# Designing a minibinder for a bacterial YdhG-like protein

The target is a bacterial YdhG-like domain-containing protein.

Target sequence: MYELKTKINDQPVEAFLNKVEDPQKQQDSFAILDMMAEITGQPPRMWGDSLVGFGKYQYKYASGHQGEWFLVGFSPRKQNLTLYFMSGFDEYDGLVAKLGKYKTGKSCLYIKKLEDVNQGVLRELIELSIKLMRASSA

Starting minibinder: MSKEEEIEEILEFLYKLQDKYGGDPEAMDVLDLLIDAVENELIVNVDGIYKVDDPDSPFEFFRLVRDENGRISELYVKLKDGESIIFPFDR

Computed backbone of the complex, before any changes:
């Protein structure tokens, strides 16, 4: 049975983000950190060595596998900034269509820089993901 | 196919799997770690079987299954602890 390799820990998030060498990516990472913290009402935590996560939920598979994971998060990767929406986008109902001309990526959002996306839509995606994750875990 | 093109093809497929399995923490864990290994050019192709050149990696190897059109259709992952994970991809 698979066992998670990435776990929540107490490594300082700010120290991790300060190591991001590209100044634009570093600036965008701190902006995303602030946005997710504001929307979730949760402090940022490191998960493994490279993921910044917000909130926590318990998951359990039918097989009996269980663990904990973050509700939303991001990672400044070499080729992009990856944002994780654990609710996914592909099973998203008609709520996105009612919000107008916003664009989503895949179930993870991959961006080169924050200015390439509509930040209002991004905030709505984070809010919706949190709402869906909290409802499903209740 | 050049090494750069091979890496790009593999990354494209791994990102597609992240989208398919986006709500699954264990799948995301595996896929994130593989993407990191591929992006940092830690993979070595030995006759279609990919090894991760990192002693701390949890991966024994991975391989890609291709459909009749030559497109990658499945990822097979073998972990050092003996577990195997299969990620099929059909639209």

Every structure and binding outcome described here is computed, not measured.

## Variant 1: D36N+E39V+N40G

On the binder's second helix, Asp36 forms a salt bridge with target Arg77, Glu39 rests against target Gln79, and Asn40 grazes target Lys78. How does swapping all three compare with the parent, the best design so far?

Result: The variant comes out behind in the prediction, with no reliable placement on the target. Removing two acids near a basic target loop may be responsible.

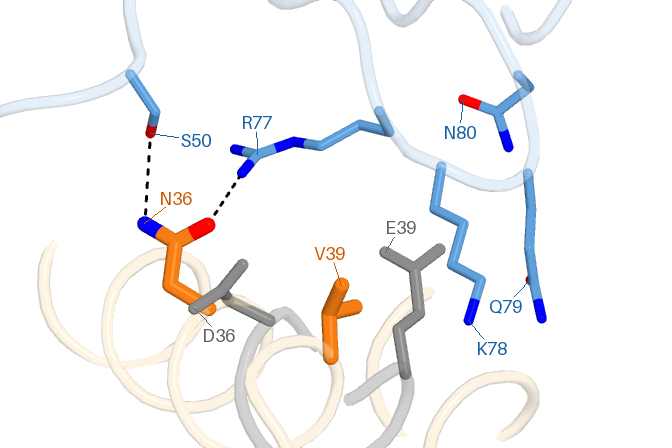
E39V and D36N near target Arg77, Lys78 and Gln79, with old side chains gray, new ones orange and target residues blue. Each close-up shows one of several predicted models, with close polar atoms joined by dashes; the text counts only contacts that most of the models share.

## Variant 2: Q18W+D29I+E39I

Binder Gln18 hydrogen-bonds to target Tyr110, Asp29 to target Tyr2, Thr6 and the Lys5 backbone, and Glu39 touches target Gln79. What happens when all three become hydrophobic?

Result: The prediction puts this variant far behind and finds no dependable pose. Lost hydrogen bonds are a plausible cause, since isoleucine's side chain cannot replace those of Asp29.

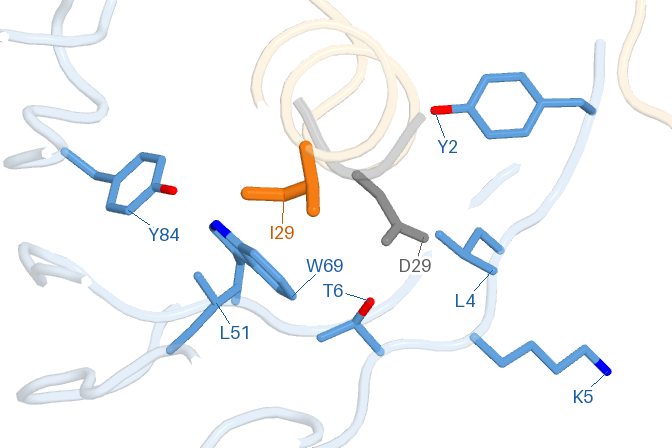
D29I beside target Tyr2, Lys5 and Thr6.

## Variant 3: E26W+M28L+D32E

Along the binder's second helix, Glu26 contacts target Tyr2, Leu4, Tyr59, Tyr61 and His65. Met28 leans on target Tyr84, and Asp32 bonds to target Arg77 and Tyr84. How does reshaping this face fare?

Result: It comes out far ahead in the prediction and becomes the parent. Trp26 lies against target Tyr2, Leu28 reaches target Trp69, Tyr84 and Met86, and Glu32 keeps both partners. Binder Gly22 gains a backbone hydrogen bond to target Ser107, while Asp24 loses its bond to target Tyr61. Better hydrophobic packing may explain the gain, though no swap is tested alone.

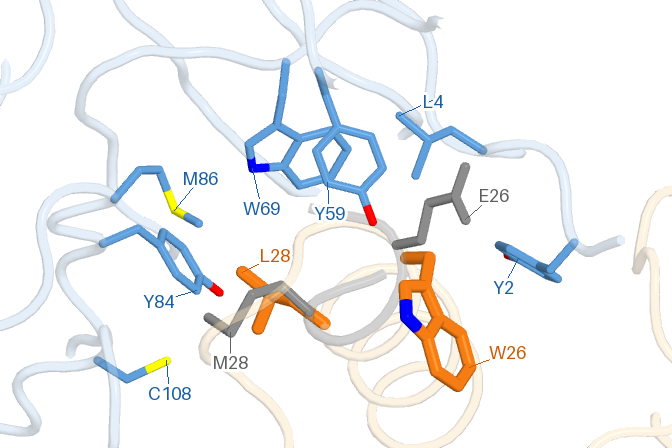
E26W and M28L with target Tyr2, Trp69, Tyr84 and Met86.

## Variant 4: G23K+L28K+L33A

In the binder, loop residue Gly23 skims target Met86, Lys106 and Ser107, Leu28 sits against target Trp69, Tyr84 and Met86, and Leu33 touches target Lys5. What do two lysines and an alanine do here?

Result: The variant lands far behind in the prediction, without a trustworthy pose. A charge at binder position 28 probably suits its hydrophobic surroundings poorly.

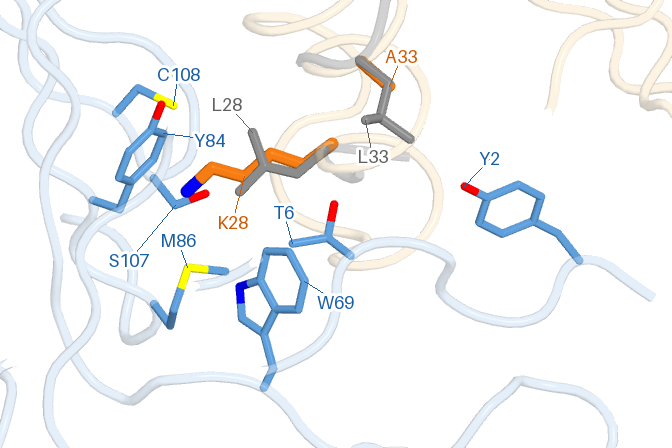
L28K and L33A laid onto the parent's pose, near target Thr6, Trp69, Tyr84 and Met86.

## Variant 5: G22S+D29Q+D36L

The backbone of binder Gly22 bonds to target Ser107, Asp29 bonds to target Tyr2, Lys5 and Thr6, and Asp36 pairs with target Arg77. Where do these swaps leave the design?

Result: Far behind in the prediction, with its placement uncertain. Glutamine may be too long for Asp29's hydrogen bonds, and leucine cannot form a salt bridge.

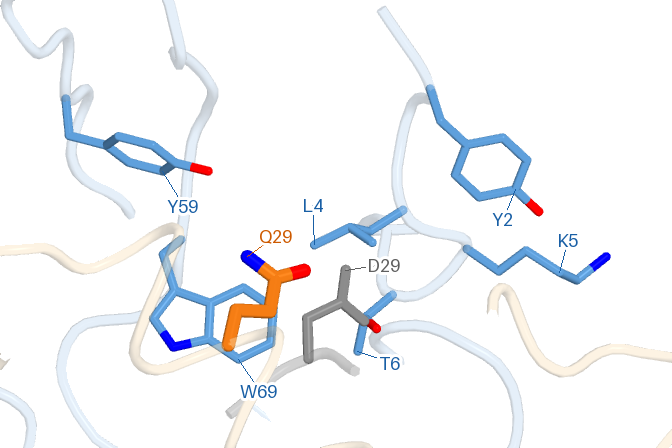
D29Q among target Tyr2, Leu4, Lys5 and Thr6.

## Variant 6: W26A+L33V+L79S

Binder Trp26 and fourth-strand Leu79 both touch target Tyr2, while Leu33 meets target Lys5. What is the effect of shrinking all three?

Result: This variant comes out far behind in the prediction. Ala26 and Val33 only brush the target, Ser79 has no lasting contact, and binder Asp29 stops packing against target Tyr2. The smaller side chains likely leave the target's N-terminal segment poorly supported.

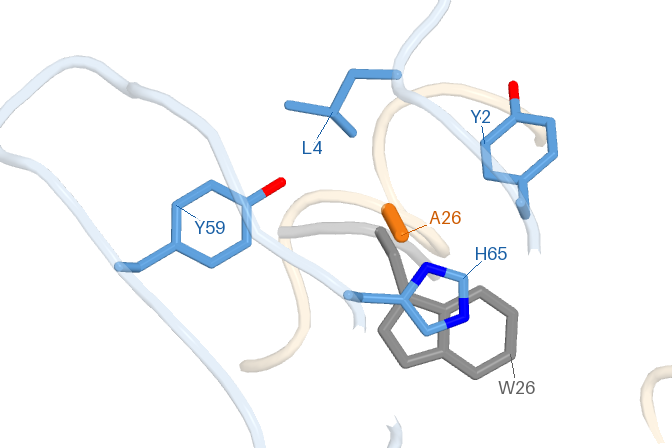
W26A near target Tyr2 and Leu4.

## Variant 7: D19E+V77A+L79Y

On the binder's first helix, Asp19 touches target Gly105. On its fourth strand, Val77 has no stable target contact and Leu79 meets target Tyr2. How does this combination compare?

Result: It comes out ahead in the prediction and is carried forward. Glu19 adds a salt bridge to target Lys103, contact with target Tyr110 and a backbone hydrogen bond with target Lys106. Tyr79 rests on target Lys5, while binder Asp29 and Val30 lose contact with target Tyr2. Glutamate's extra reach plausibly helps, but its share cannot be separated.

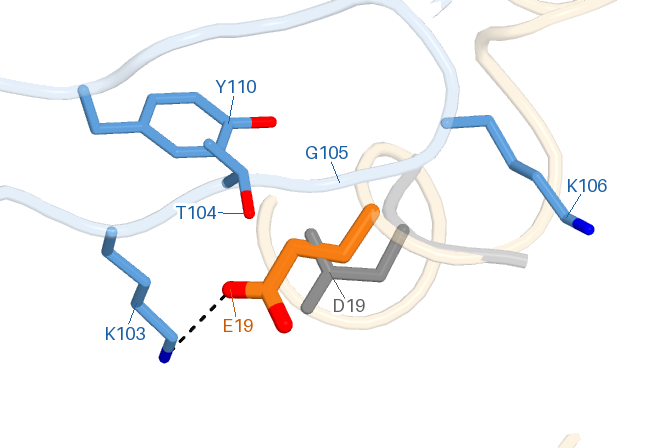
D19E with target Lys103, Gly105, Lys106 and Tyr110.

## Variant 8: E19K+G22H+D81E

Binder Glu19 pairs with target Lys103, Gly22 lightly touches target Met86, Lys106 and Ser107, and Asp81 currently has no steady partner. What follows from a charge reversal and two larger residues?

Result: The design falls far behind in the prediction and docks differently. Lys19 and His22 hold no contacts, and Glu81 just grazes target Lys5. Repulsion from target Lys103 and crowding at binder position 22 could both contribute.

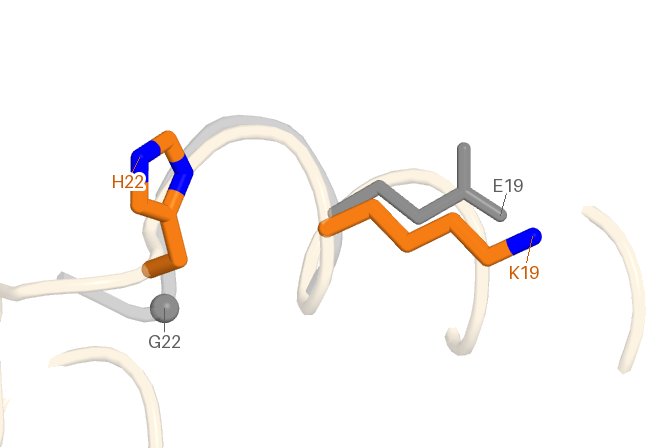
E19K and G22H, with the parent overlaid on the variant's pose.

## Variant 9: I35L+V65I+F87L

Binder Ile35 touches target Arg77, while Val65 and Phe87, on the binder's strands, make no consistent target contact. What comes of three swaps that stay hydrophobic?

Result: The variant comes out ahead in the prediction and becomes the parent. Leu35 hardly reaches target Arg77, and the other two remain off the interface, so their contacts do not explain the gain. The binder may settle differently, as Asp24 and Trp26 gain contacts with target Tyr61 and Asp29 regains its bond to target Tyr2.

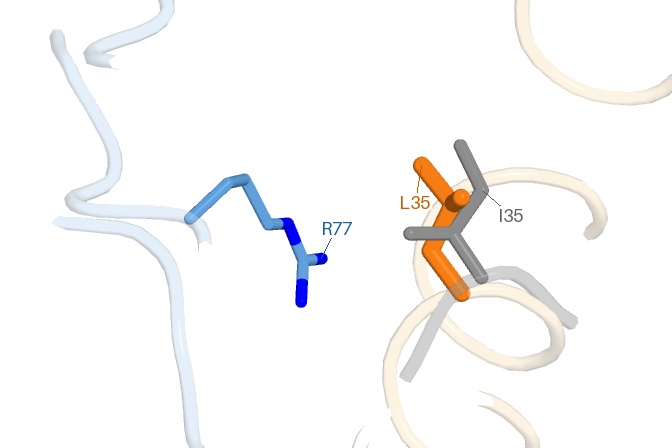
I35L beside target Arg77.

## Variant 10: D29M+E39S+Y79F

Binder Asp29 bonds to the target's N-terminal segment, Glu39 now engages target Arg77 and Lys78, and Tyr79 hydrogen-bonds to target Tyr2. How do less polar replacements perform?

Result: They come out far behind in the prediction, in another pose. Met29 lies against target Leu4, Tyr59 and Tyr61, Ser39 meets target Asn80 and Tyr110, and Phe79 touches target Tyr2. The removed polar groups probably helped align the binder.

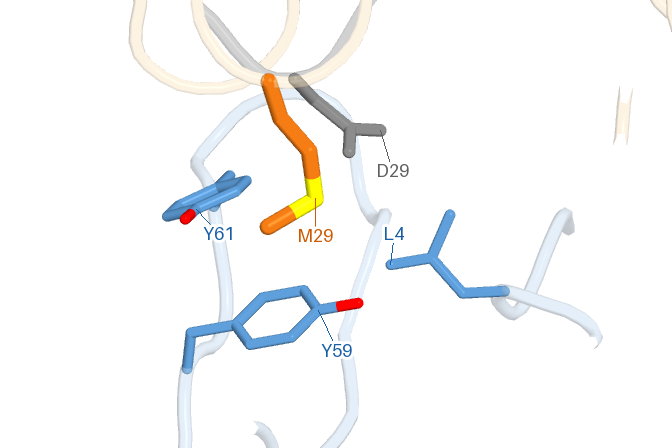
D29M near target Leu4, Tyr59 and Tyr61, with the parent overlaid on the variant's pose.

## Variant 11: E19D+W26D+E32D

Binder Glu19 pairs with target Lys103, Trp26 touches target Tyr2 and Tyr61, and Glu32 bonds to target Arg77 and Tyr84. What if each becomes aspartate?

Result: The prediction places the variant far behind. Asp19 loses the salt bridge, and Asp32 keeps target Arg77 but loses target Tyr84. Asp26 hydrogen-bonds to target Tyr59 and His65, which apparently does not offset shorter acids and a missing aromatic ring.

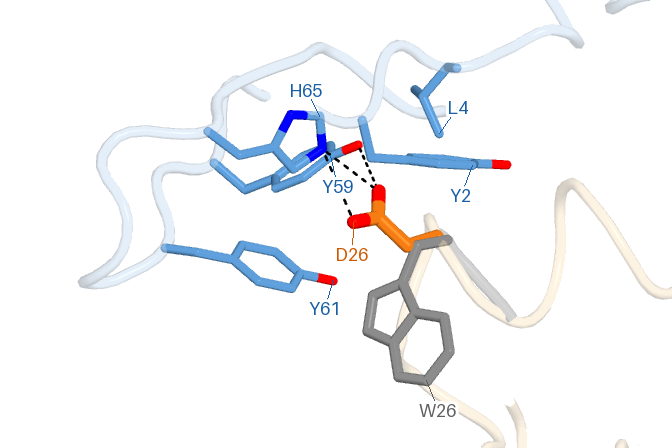
W26D among target Tyr2, Tyr59, Tyr61 and His65.

## Variant 12: E8W+K20H+L28M

Binder Glu8 and Lys20 skim target Gln79 and Lys106, respectively, while Leu28 contacts target Trp69, Tyr84 and Met86. How do two peripheral swaps and a return to methionine fare?

Result: Together they come out far behind in the prediction. Trp8 rests on target Gln79, His20 stays marginal, and Met28 misses target Trp69. Branched leucine may fill this patch better, consistent with variant 3, although other swaps accompany both comparisons.

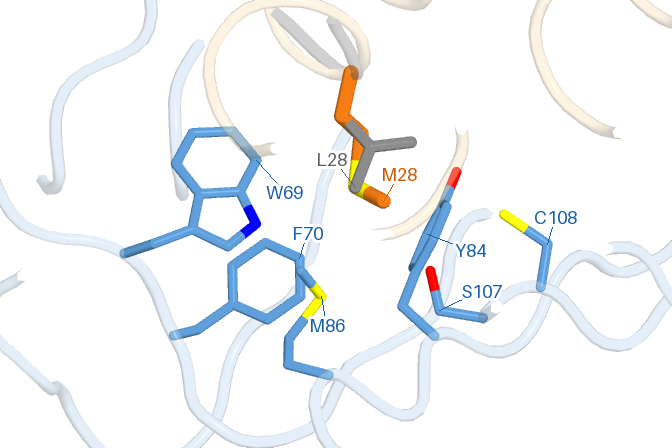
L28M with target Trp69, Tyr84 and Met86.

## Variant 13: Q18F+G22A+W26Y

Binder Gln18 touches target Cys108 and bonds to target Tyr110, Gly22 lies near target Ser107, and Trp26 meets target Tyr2 and Tyr61. What do phenylalanine, alanine and tyrosine bring?

Result: The variant ends up far behind in the prediction, with no convincing pose. A lost hydrogen bond and added bulk on the first helix are possible causes; the effect of Tyr26 is unclear.

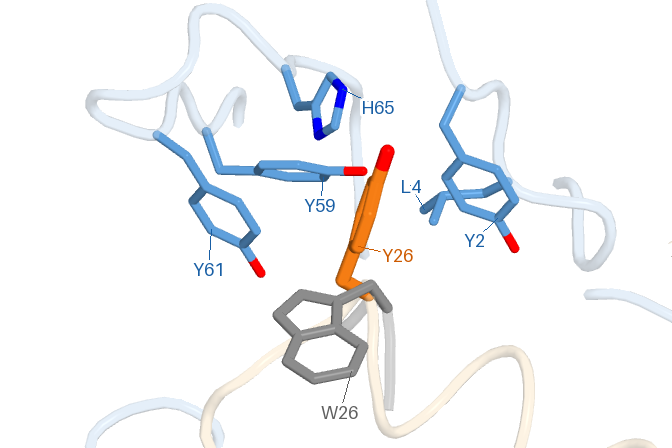
W26Y near target Tyr2, Tyr59 and Tyr61.

## Variant 14: Q18K+L28M+Y79L

Binder Gln18 bonds to target Tyr110, Leu28 occupies the patch around target Trp69, and Tyr79 contacts target Tyr2 and Lys5. What happens when a lysine joins two starting residues?

Result: This set comes out far behind in the prediction. Lys18 bonds to target Tyr84 but sits near positively charged target Arg77. Met28 keeps only target Tyr84, Leu79 only target Tyr2, and binder Glu19 loses its salt bridge. Repulsion and thinner packing may both count.

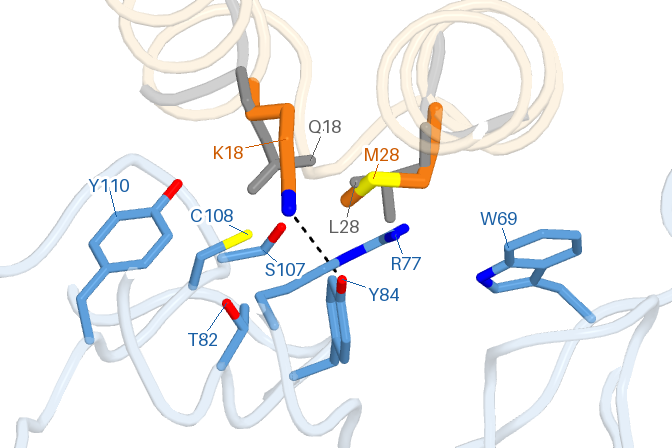
Q18K and L28M with target Trp69, Arg77, Tyr84 and Tyr110.

## Variant 15: P25V+L28W+D36L

Binder Pro25 and Leu28 both touch target Trp69 and Met86, and Asp36 bonds to target Ser50 and Arg77. How does a bulkier, more hydrophobic helix face compare?

Result: It trails far behind in the prediction. Val25 and Trp28 still reach target Trp69, but neither contacts target Met86, and Leu36 simply rests on target Ser50. Salt bridges from binder positions 19 and 36 disappear, suggesting that the added bulk does not repay the lost charge pairs.

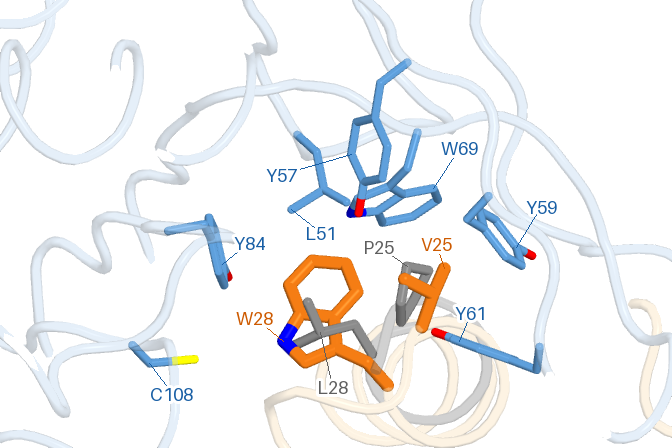
P25V and L28W among target Tyr59, Trp69, Tyr84 and Cys108.

## Variant 16: D29N+L35E+Y79E

Binder Asp29 bonds to target Tyr2, Lys5 and Thr6, Leu35 grazes target Arg77, and Tyr79 lies against target Tyr2 and Lys5. What does redistributing negative charge do?

Result: The variant comes out far behind in the prediction and changes pose. Asn29 touches target Leu4 and Trp69 without the former hydrogen bonds, Glu35 bonds to target Tyr110, and Glu79 to target Tyr2. One possible cause is that asparagine replaces an accepting oxygen of Asp29 with a hydrogen-bond donor.

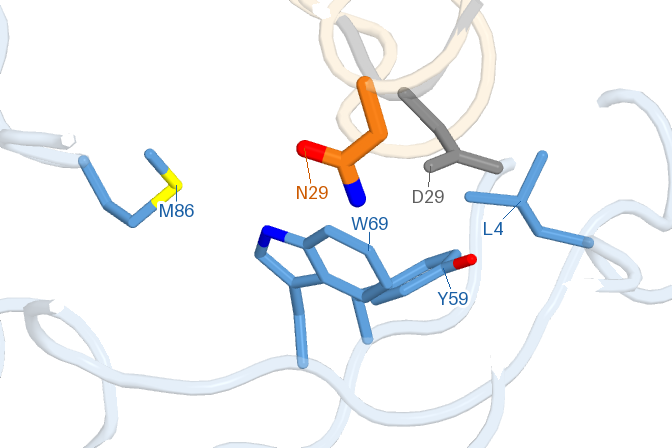
D29N near target Leu4 and Trp69, with the parent overlaid on the variant's pose.

## The resulting design

Variant 9 is the best overall and comes out far ahead of the start in the prediction, with a confidently modelled interface. It carries D19E+E26W+M28L+D32E+I35L+V65I+V77A+L79Y+F87L.

Final sequence: MSKEEEIEEILEFLYKLQEKYGGDPWALDVLELLLDAVENELIVNVDGIYKVDDPDSPFEFFRLIRDENGRISELYAKYKDGESIILPFDR

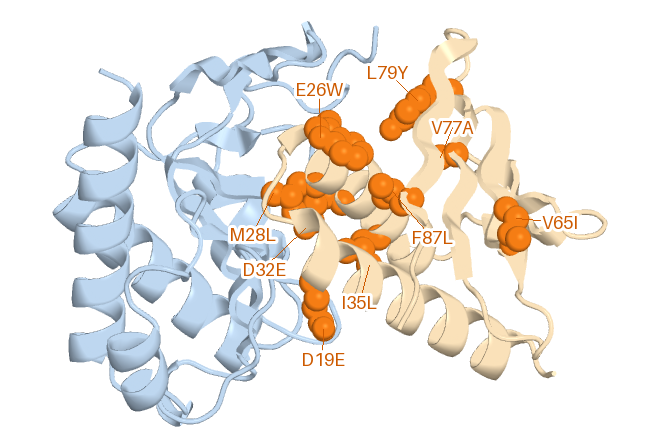
The final complex, with the target pale blue, the binder pale orange and side chains that differ from the start as orange spheres.

## What this target wants from a binder

Because swaps always come in groups, preferences at single positions are inferences. The predictions favor a second helix with a fitted hydrophobic patch: binder Pro25 and Leu28 against target Trp69 and Met86, and a large aromatic, Trp26, against target Tyr2 and Tyr61.

Around it, they favor acids of the right length. Binder Asp29 hydrogen-bonds to the target's N-terminal segment, Glu32, Asp36 and Glu39 surround target Arg77, and Glu19 reaches target Lys103. Binder Gln18 and Tyr79 combine packing with hydrogen bonds, to target Tyr110 and Tyr2 respectively.

The predictions disfavor combinations that replace binder Gln18, Gly22 or Asp29, remove acids facing target Arg77, or shrink the side chains around target Tyr2. They also go against those that put lysine at binder positions 18, 19 or 28, or exchange Leu28 for methionine or tryptophan.